Client: My target is a PilZ domain-containing protein from Rhodospirillaceae: MNLTISGREPRRWSRQTCGSEGVLASEAGEVPVTMLDASRGGFKLRFTPDPLALGMLTPLPRDLHVITASQQIYPSTVLWIKDGLAGCRFYQHQSLDDIAILMTSPFRLQPLDMPV

My starting nanobody, numbered sequentially along the chain, is: QVQLVESGGGLVQAGDSLRLSCAASGRTDDLLAMAWFRQAPGKEREFVAAIILFSGRTYYADSVRGRFTISKDNAKNTVNLRMNSLKSEDTAIYYCAAVNIYNLRLTRGTSSFDYWGQGTQVTVSS

The predicted pose of the binder on its target:
Amino acid sequence: MNLTISGREPRRWSRQTCGSEGVLASEAGEVPVTMLDASRGGFKLRFTPDPLALGMLTPLPRDLHVITASQQIYPSTVLWIKDGLAGCRFYQHQSLDDIAILMTSPFRLQPLDMPV
Amino acid sequence: QVQLVESGGGLVQAGDSLRLSCAASGRTDDLLAMAWFRQAPGKEREFVAAIILFSGRTYYADSVRGRFTISKDNAKNTVNLRMNSLKSEDTAIYYCAAVNIYNLRLTRGTSSFDYWGQGTQVTVSS
Repeated sequence: MNLTISGREPRRWSRQTCGSEGVLASEAGEVPVTMLDASRGGFKLRFTPDPLALGMLTPLPRDLHVITASQQIYPSTVLWIKDGLAGCRFYQHQSLDDIAILMTSPFRLQPLDMPV
Repeated sequence: QVQLVESGGGLVQAGDSLRLSCAASGRTDDLLAMAWFRQAPGKEREFVAAIILFSGRTYYADSVRGRFTISKDNAKNTVNLRMNSLKSEDTAIYYCAAVNIYNLRLTRGTSSFDYWGQGTQVTVSS
């Protein structure tokens, strides 16, 4: 298809440019997070690096579930943290449709643990 | 659907080491964690060790911490339990268990685990 349109700006086939909002939650509390970007293999989070948030995201690597409002579940692992950003990887590569949902819908992160 | 088959059990003397293996087959991409439980005669099945398959994070019962090591063989869809410094109280049937990647309520209890092997006997004589 042509890169040019007459009389109108081309509809920019853009990457996802705004993040979705969610919460990181455990029995210790809740903190807000933003999913800044996502790909089939992983995603990046922004958060305020206070002790509650860091306690839920560490020690690395930190397993967690990403859960959508429709109750879709995406097992994932936090691999790195730097300056209020966290890099995460999905256990399995996700479809582009699922990525679009994650980038446009509210979500919840639940850290994985094995209590007695 | 997942099938688990344990191997490596046997009769050993106190102080010896033994290595158990659990081979998983079927839809193994759907597994979050694998674990070992054990059941001594007249007792309930109890948690021994677990490994989260993706991250490699491990969990141990206090009674085996420092003596047993759970590990995953990435190439073979197997999980191993190396048991060192065995004691007579380690005598039990050892069961491999696994849980689905979507389980939001993972605990060290038996009810959290979706799949079970048939068990392998470990007997530690004095």

Consultant: Every structure and effect I describe is a computed prediction, not a measurement.

Client: The first round is Arg108Gln, in the binder's CDR3. Is it worth synthesizing for tighter binding?

Consultant: Arg108 lies against the target's Met114 and Val116 and hydrogen-bonds to the backbone of Met114 and Pro115. No, the variant is predicted to bind far worse. No reliable complex emerges, perhaps because glutamine lacks arginine's reach and charge.

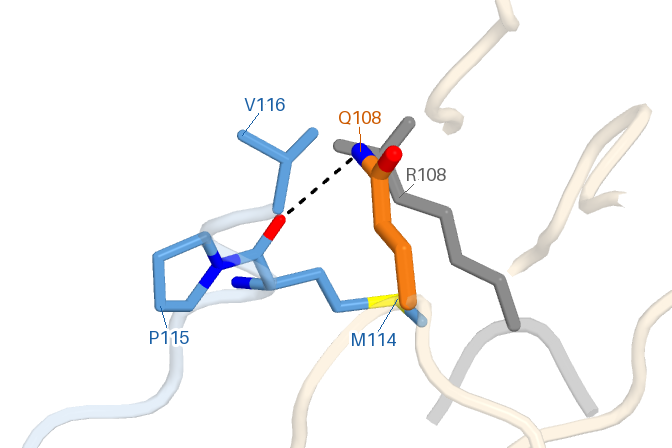
Arg108Gln beside Met114, Pro115 and Val116, with the old side chain gray, the new one orange and target residues blue. Each close-up shows one of several predicted models, with close polar atoms joined by dashes; only those that persist from model to model count as bonds in the text.

Client: Is Leu104Phe an improvement over the parent sequence?

Consultant: This CDR3 leucine nestles against the target's His65, Ile67 and Ile73, its backbone bonding to Gln110. No, it's predicted to be a big step backward. The binder finds no convincing placement, so a rigid ring may not fit here.

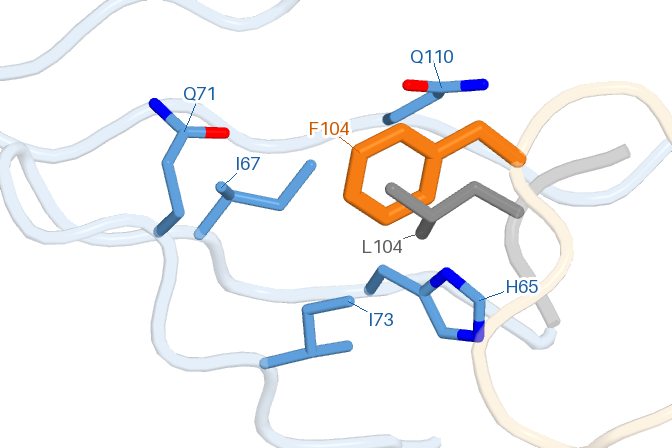
Leu104Phe with the target's His65, Ile67, Ile73 and Gln110.

Client: Tell me if Asp29Asn with Thr107Phe compromises binding.

Consultant: Asp29 in CDR1 grazes the target's Gln92, and Thr107 in CDR3 rests on Pro115. Yes, predicted binding is severely compromised, with no dependable docking. Phenylalanine could crowd the proline, but the lost charge could also matter.

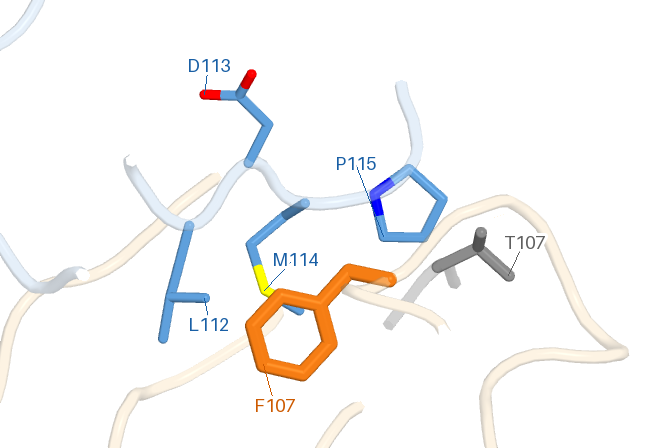
Thr107Phe along the target's Leu112 to Pro115.

Client: What's the binding outcome of Tyr59Phe?

Consultant: Tyr59 in CDR2 leans on the target's Met114. No meaningful shift is predicted, so the parent stays. Phenylalanine keeps that contact, suggesting the ring suffices here. The binder's Arg57 gains a salt bridge to Asp113 and a bond to Leu112's backbone, without evident benefit.

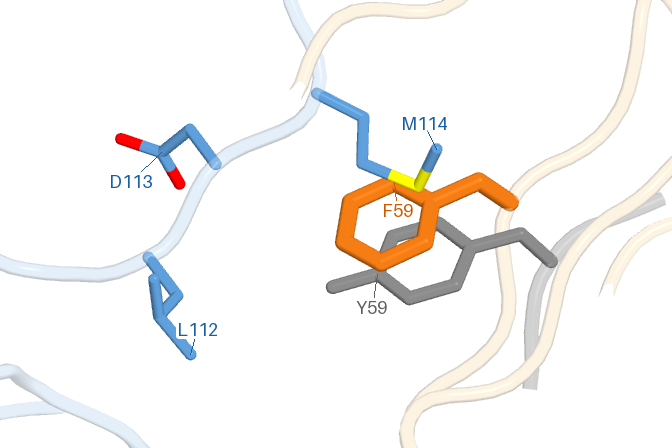
Tyr59Phe near the target's Leu112, Asp113 and Met114.

Client: Verdict on Asp30Trp plus Ala50Leu?

Consultant: Asp30 in CDR1 has no consistent partner, while Ala50 in CDR2 touches the target's Met114. The pair is predicted to be very detrimental, giving no credible complex. Leucine may take up space Met114 needs, though tryptophan could be responsible instead.

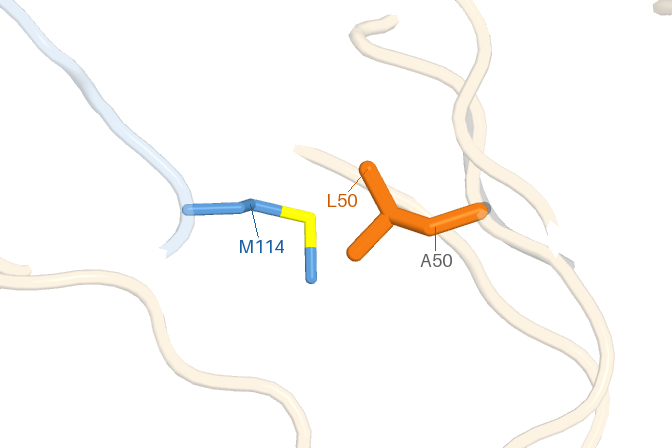
Ala50Leu beside the target's Met114.

Client: Is Tyr59Arg with Leu106Arg predicted to be the better binder?

Consultant: Both original residues contact the target's Met114, and Leu106 in CDR3 also meets Leu112. No, it's predicted worse. Arg59 keeps Met114 and bonds to Val116's backbone, but Arg106 only brushes Gln110. The binder shifts, gaining some contacts while its Leu32 and Phe54 leave Tyr91. Added charges may suit this nonpolar patch poorly.

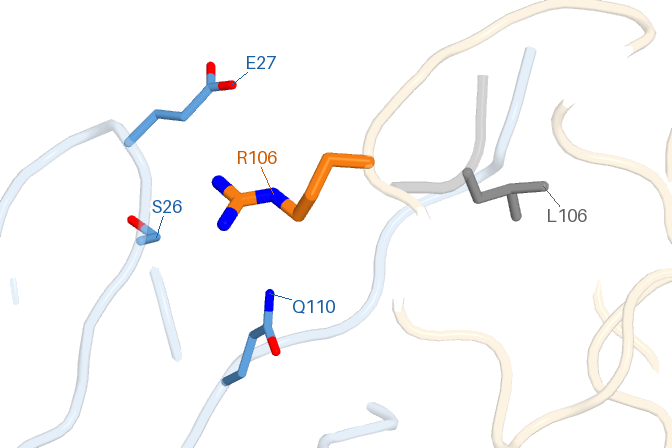
Leu106Arg near the target's Ser26, Glu27 and Gln110, with the old binder overlaid on the new pose.

Client: Is Ile101Met worth making if I want tighter binding?

Consultant: Ile101 in CDR3 sits against the target's Pro75 and Tyr91, with a backbone bond to His65. Yes, it's likely worth it: predicted binding improves, and this becomes the parent sequence. The contacts are unchanged and don't explain the gain, though flexible, unbranched methionine may fit more comfortably.

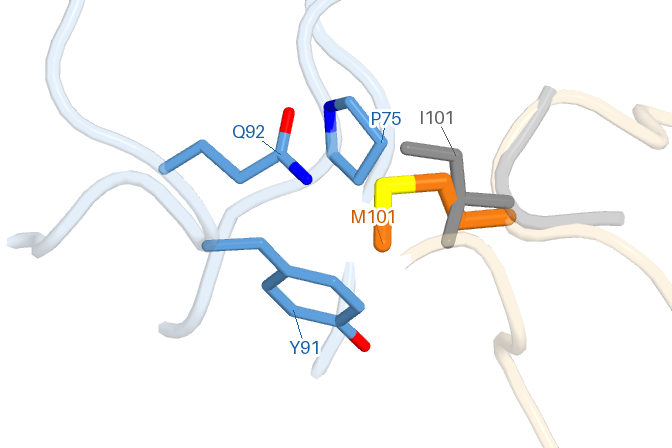
Ile101Met with the target's Pro75, Tyr91 and Gln92.

Client: Does Leu106Met improve on that parent?

Consultant: Leu106 spans the target's Leu112 and Met114. No, the prediction is a large step backward. Methionine keeps only Met114, and CDR2 loses packing against Asp63 and Pro61. Leucine's branched shape may matter beyond its greasiness.

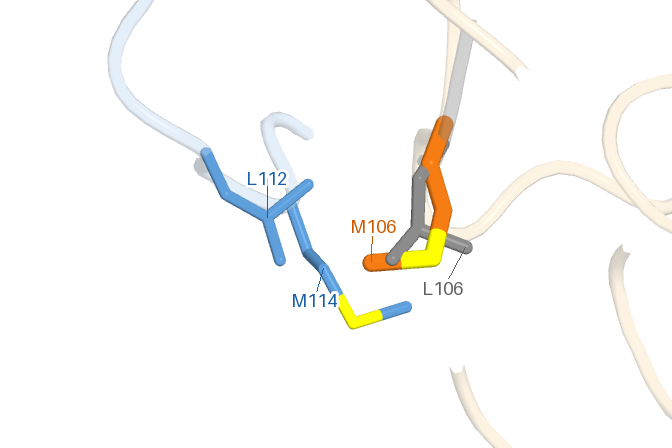
Leu106Met between the target's Leu112 and Met114.

Client: Do Phe54Arg and Asn103Thr together compromise binding?

Consultant: Phe54 in CDR2 covers the target's Thr77, Arg89 and Tyr91, while Asn103 in CDR3 skims His65. The mutations don't compromise binding; they're predicted to strengthen it, and both carry forward. Arg54 lies along Tyr91 and bonds to its backbone, Thr103 still skims His65, and the binder's Tyr59 gains a bond to Asp113. These bonds may outweigh Leu104 losing its packing, but neither mutation can be credited alone.

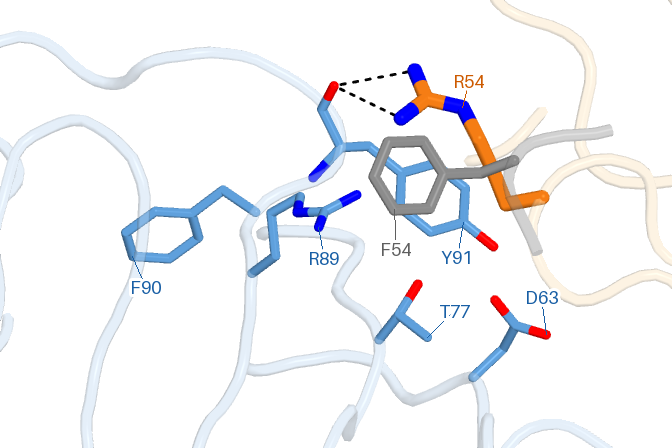
Phe54Arg with the target's Thr77, Arg89 and Tyr91.

Client: What happens to binding with Asp30Tyr and Ser55Arg?

Consultant: Asp30 now hydrogen-bonds to the target's Gln92. Ser55 in CDR2 touches Pro61 and bonds to Asp63. A large reduction is predicted. Tyr30 hardly reaches Gln92, and Arg55 keeps Pro61 but bonds to Thr77 instead. Losing either original bond could be costly.

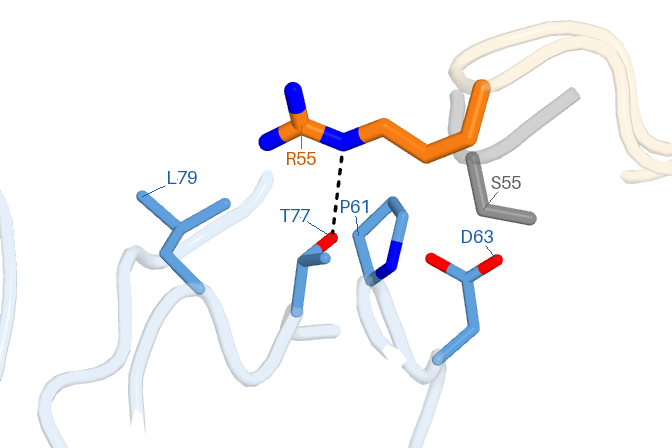
Ser55Arg near the target's Pro61, Asp63 and Thr77.

Client: And the verdict on Arg108Gln in the current parent?

Consultant: Arg108 still bonds to the backbone of the target's Met114 and lies against it and Val116. The mutation is again predicted to be strongly detrimental, with no trustworthy complex. The gains elsewhere apparently cannot replace this anchor.

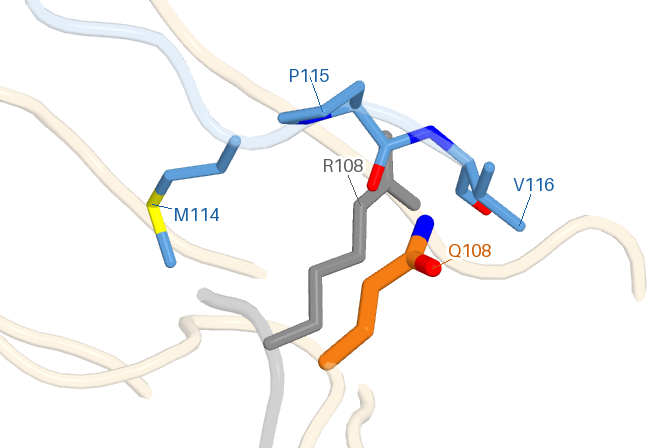
Arg108Gln near the target's Met114, Pro115 and Val116, with the variant overlaid on the earlier pose.

Client: Is Tyr102Ile with Arg108Val predicted to bind better?

Consultant: Tyr102 in CDR3 covers the target's Ile73 and Pro75 and bonds to Gln92, while Arg108 holds Met114 and Val116. No, it's predicted far worse, without a reliable arrangement. Neither new side chain can hydrogen-bond. Losing arginine may be enough, so Tyr102's importance remains uncertain.

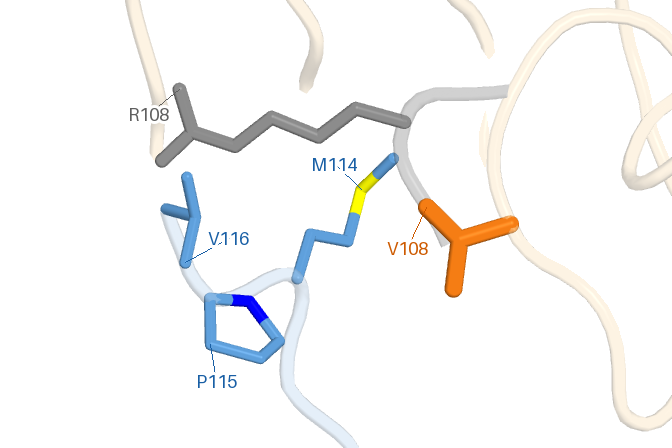
Arg108Val near the target's Met114, Pro115 and Val116, with the variant superimposed on the earlier pose.

Client: Would Ser55Thr be worth synthesizing?

Consultant: Ser55 touches the target's Pro61 and offers its hydroxyl to Asp63. No, the variant is predicted to bind worse. Threonine keeps both interactions and adds packing on Asp63, so the contacts don't account for the decline.

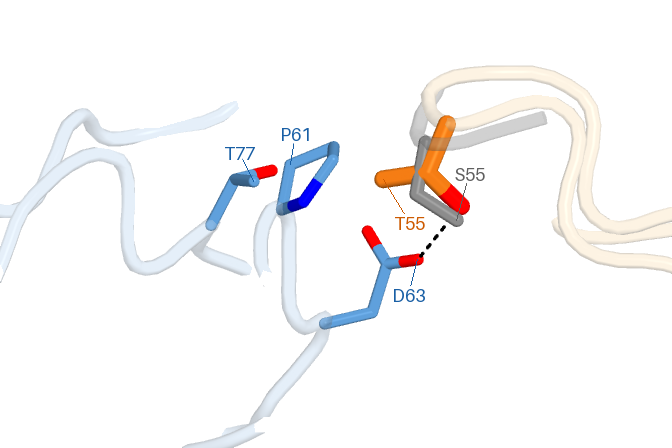
Ser55Thr with the target's Pro61, Asp63 and Thr77.

Client: Is Tyr59Arg alone an improvement over the parent?

Consultant: Tyr59 now rests on the target's Asp113 and Met114 and bonds to Asp113. No, it's a major predicted setback, with no convincing complex. Although arginine could pair with aspartate, the flat ring seems more valuable, consistent with phenylalanine being tolerated earlier.

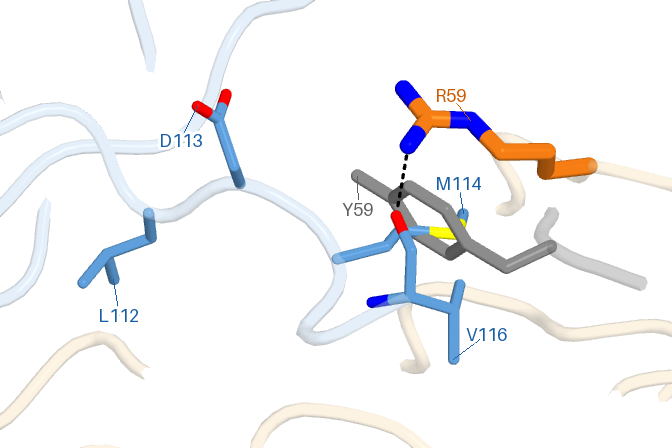
Tyr59Arg beside the target's Asp113, Met114 and Val116.

Client: Tell me whether Ile52Tyr compromises binding.

Consultant: In this parent, Ile52 of CDR2 contacts the target's Asp63. The mutation does no harm; predicted binding strengthens, making this the new parent. Tyrosine keeps Asp63, reaches Leu112, Asp113 and Met114, and bonds to Asp113's backbone. Its hydroxyl-tipped ring probably bridges the strand and the target's tail. The binder's framework Phe47 also meets Met114, Met101 reaches Gln92, and Leu104 regains Ile73.

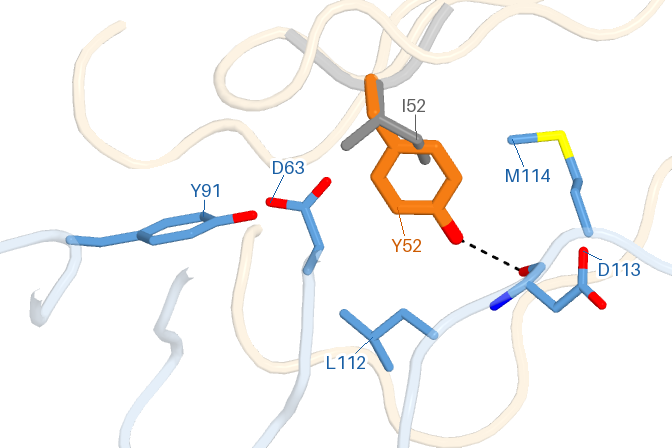
Ile52Tyr with the target's Asp63, Leu112, Asp113 and Met114.

Client: What's the outcome of Ser55Thr on this background?

Consultant: Ser55 still touches the target's Pro61 and bonds to Asp63. No meaningful shift is predicted, so serine stays. Threonine keeps those interactions and adds packing on Arg62 and Asp63, while the binder's Arg54 loses its bond to Tyr91. Tolerance for the extra methyl seems to depend on the surroundings.

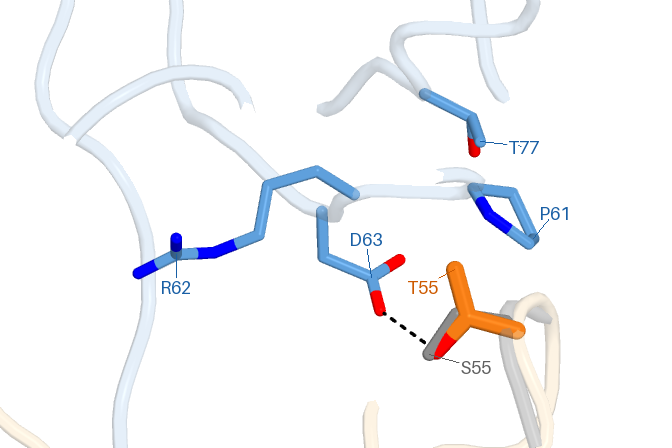
Ser55Thr near the target's Pro61, Arg62 and Asp63.

Client: Your verdict on Ser55Pro with Thr107Ser?

Consultant: Ser55 pairs with the target's Asp63 beside Pro61, and Thr107 sits on Pro115. The predicted effect is highly detrimental. Proline touches Pro61 and Asp63 but cannot donate a hydrogen bond, and Ser107 only grazes Met114 and Pro115. The binder's Arg54 also loses its Tyr91 bond. Either mutation could be responsible.

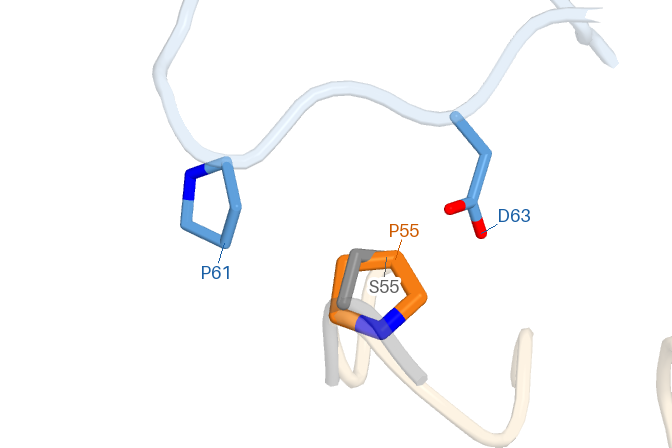
Ser55Pro beside the target's Pro61 and Asp63.

Client: Is Tyr52Val with Met101Leu predicted to be the better binder?

Consultant: Tyr52 links the target's Asp63 to Leu112 through Met114, while Met101 contacts Pro75, Tyr91 and Gln92 and bonds through its backbone to His65. No, it's predicted far worse. Valine scarcely reaches Asp63 and Tyr91, and leucine loses Gln92, as does the binder's Asp30. New CDR3 backbone bonds don't compensate. Losing tyrosine's bridge is a plausible cause, though this round doesn't isolate it.

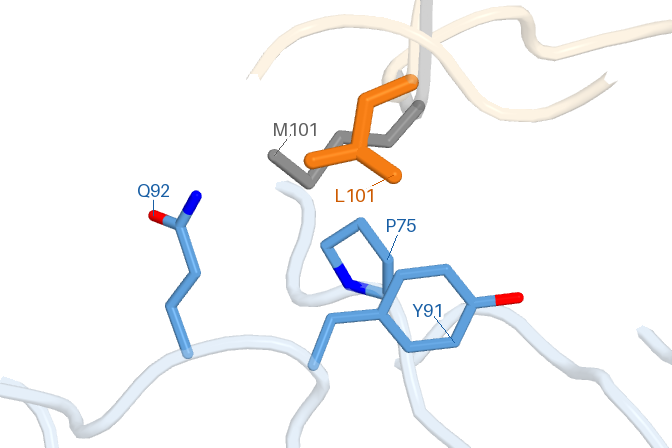
Met101Leu with the target's Pro75, Tyr91 and Gln92.

Client: Which design is best overall?

Consultant: The one carrying Ile52Tyr, Phe54Arg, Ile101Met and Asn103Thr. It has a confidently modelled interface and is predicted to bind far better than the start.

Its sequence is: QVQLVESGGGLVQAGDSLRLSCAASGRTDDLLAMAWFRQAPGKEREFVAAIYLRSGRTYYADSVRGRFTISKDNAKNTVNLRMNSLKSEDTAIYYCAAVNMYTLRLTRGTSSFDYWGQGTQVTVSS

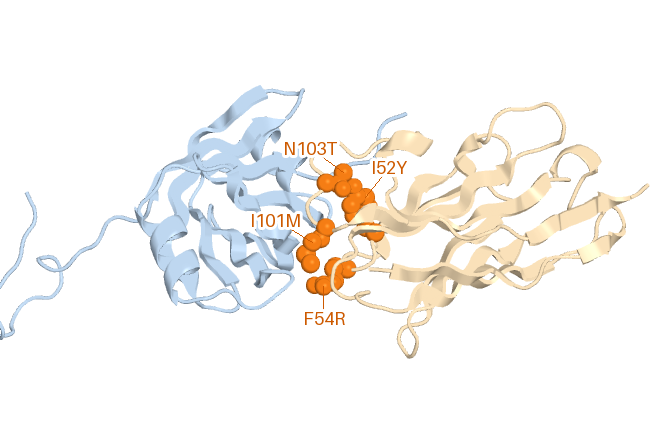
The final complex, with the target pale blue, the binder pale orange and the changed side chains as orange spheres.

Client: So what does this target want from a binder?

Consultant: The predictions favor enclosing the target's tail, Leu112 to Val116, especially Met114. On the binder, that means long, charged Arg108, branched Leu106, an aromatic ring at 59 and tyrosine at 52 reaching the tail's backbone. Small Ala50 and Thr107 are sensible to keep, though they were changed only in pairs.

Against the target's Ile73, Pro75 and Tyr91, the predictions favor flexible Met101 and leucine over phenylalanine at 104, with Tyr102 retained. Arg54 and Thr103 are supported as a pair. Serine's small hydroxyl side chain at 55 suits the target's Asp63, and Asp30 supplies a bond to Gln92.

They argue against shortening Arg108, putting arginine at 59, replacing Leu106 even with methionine, or giving up the hydroxyl at 55. Extra contacts alone do not reliably improve predicted binding.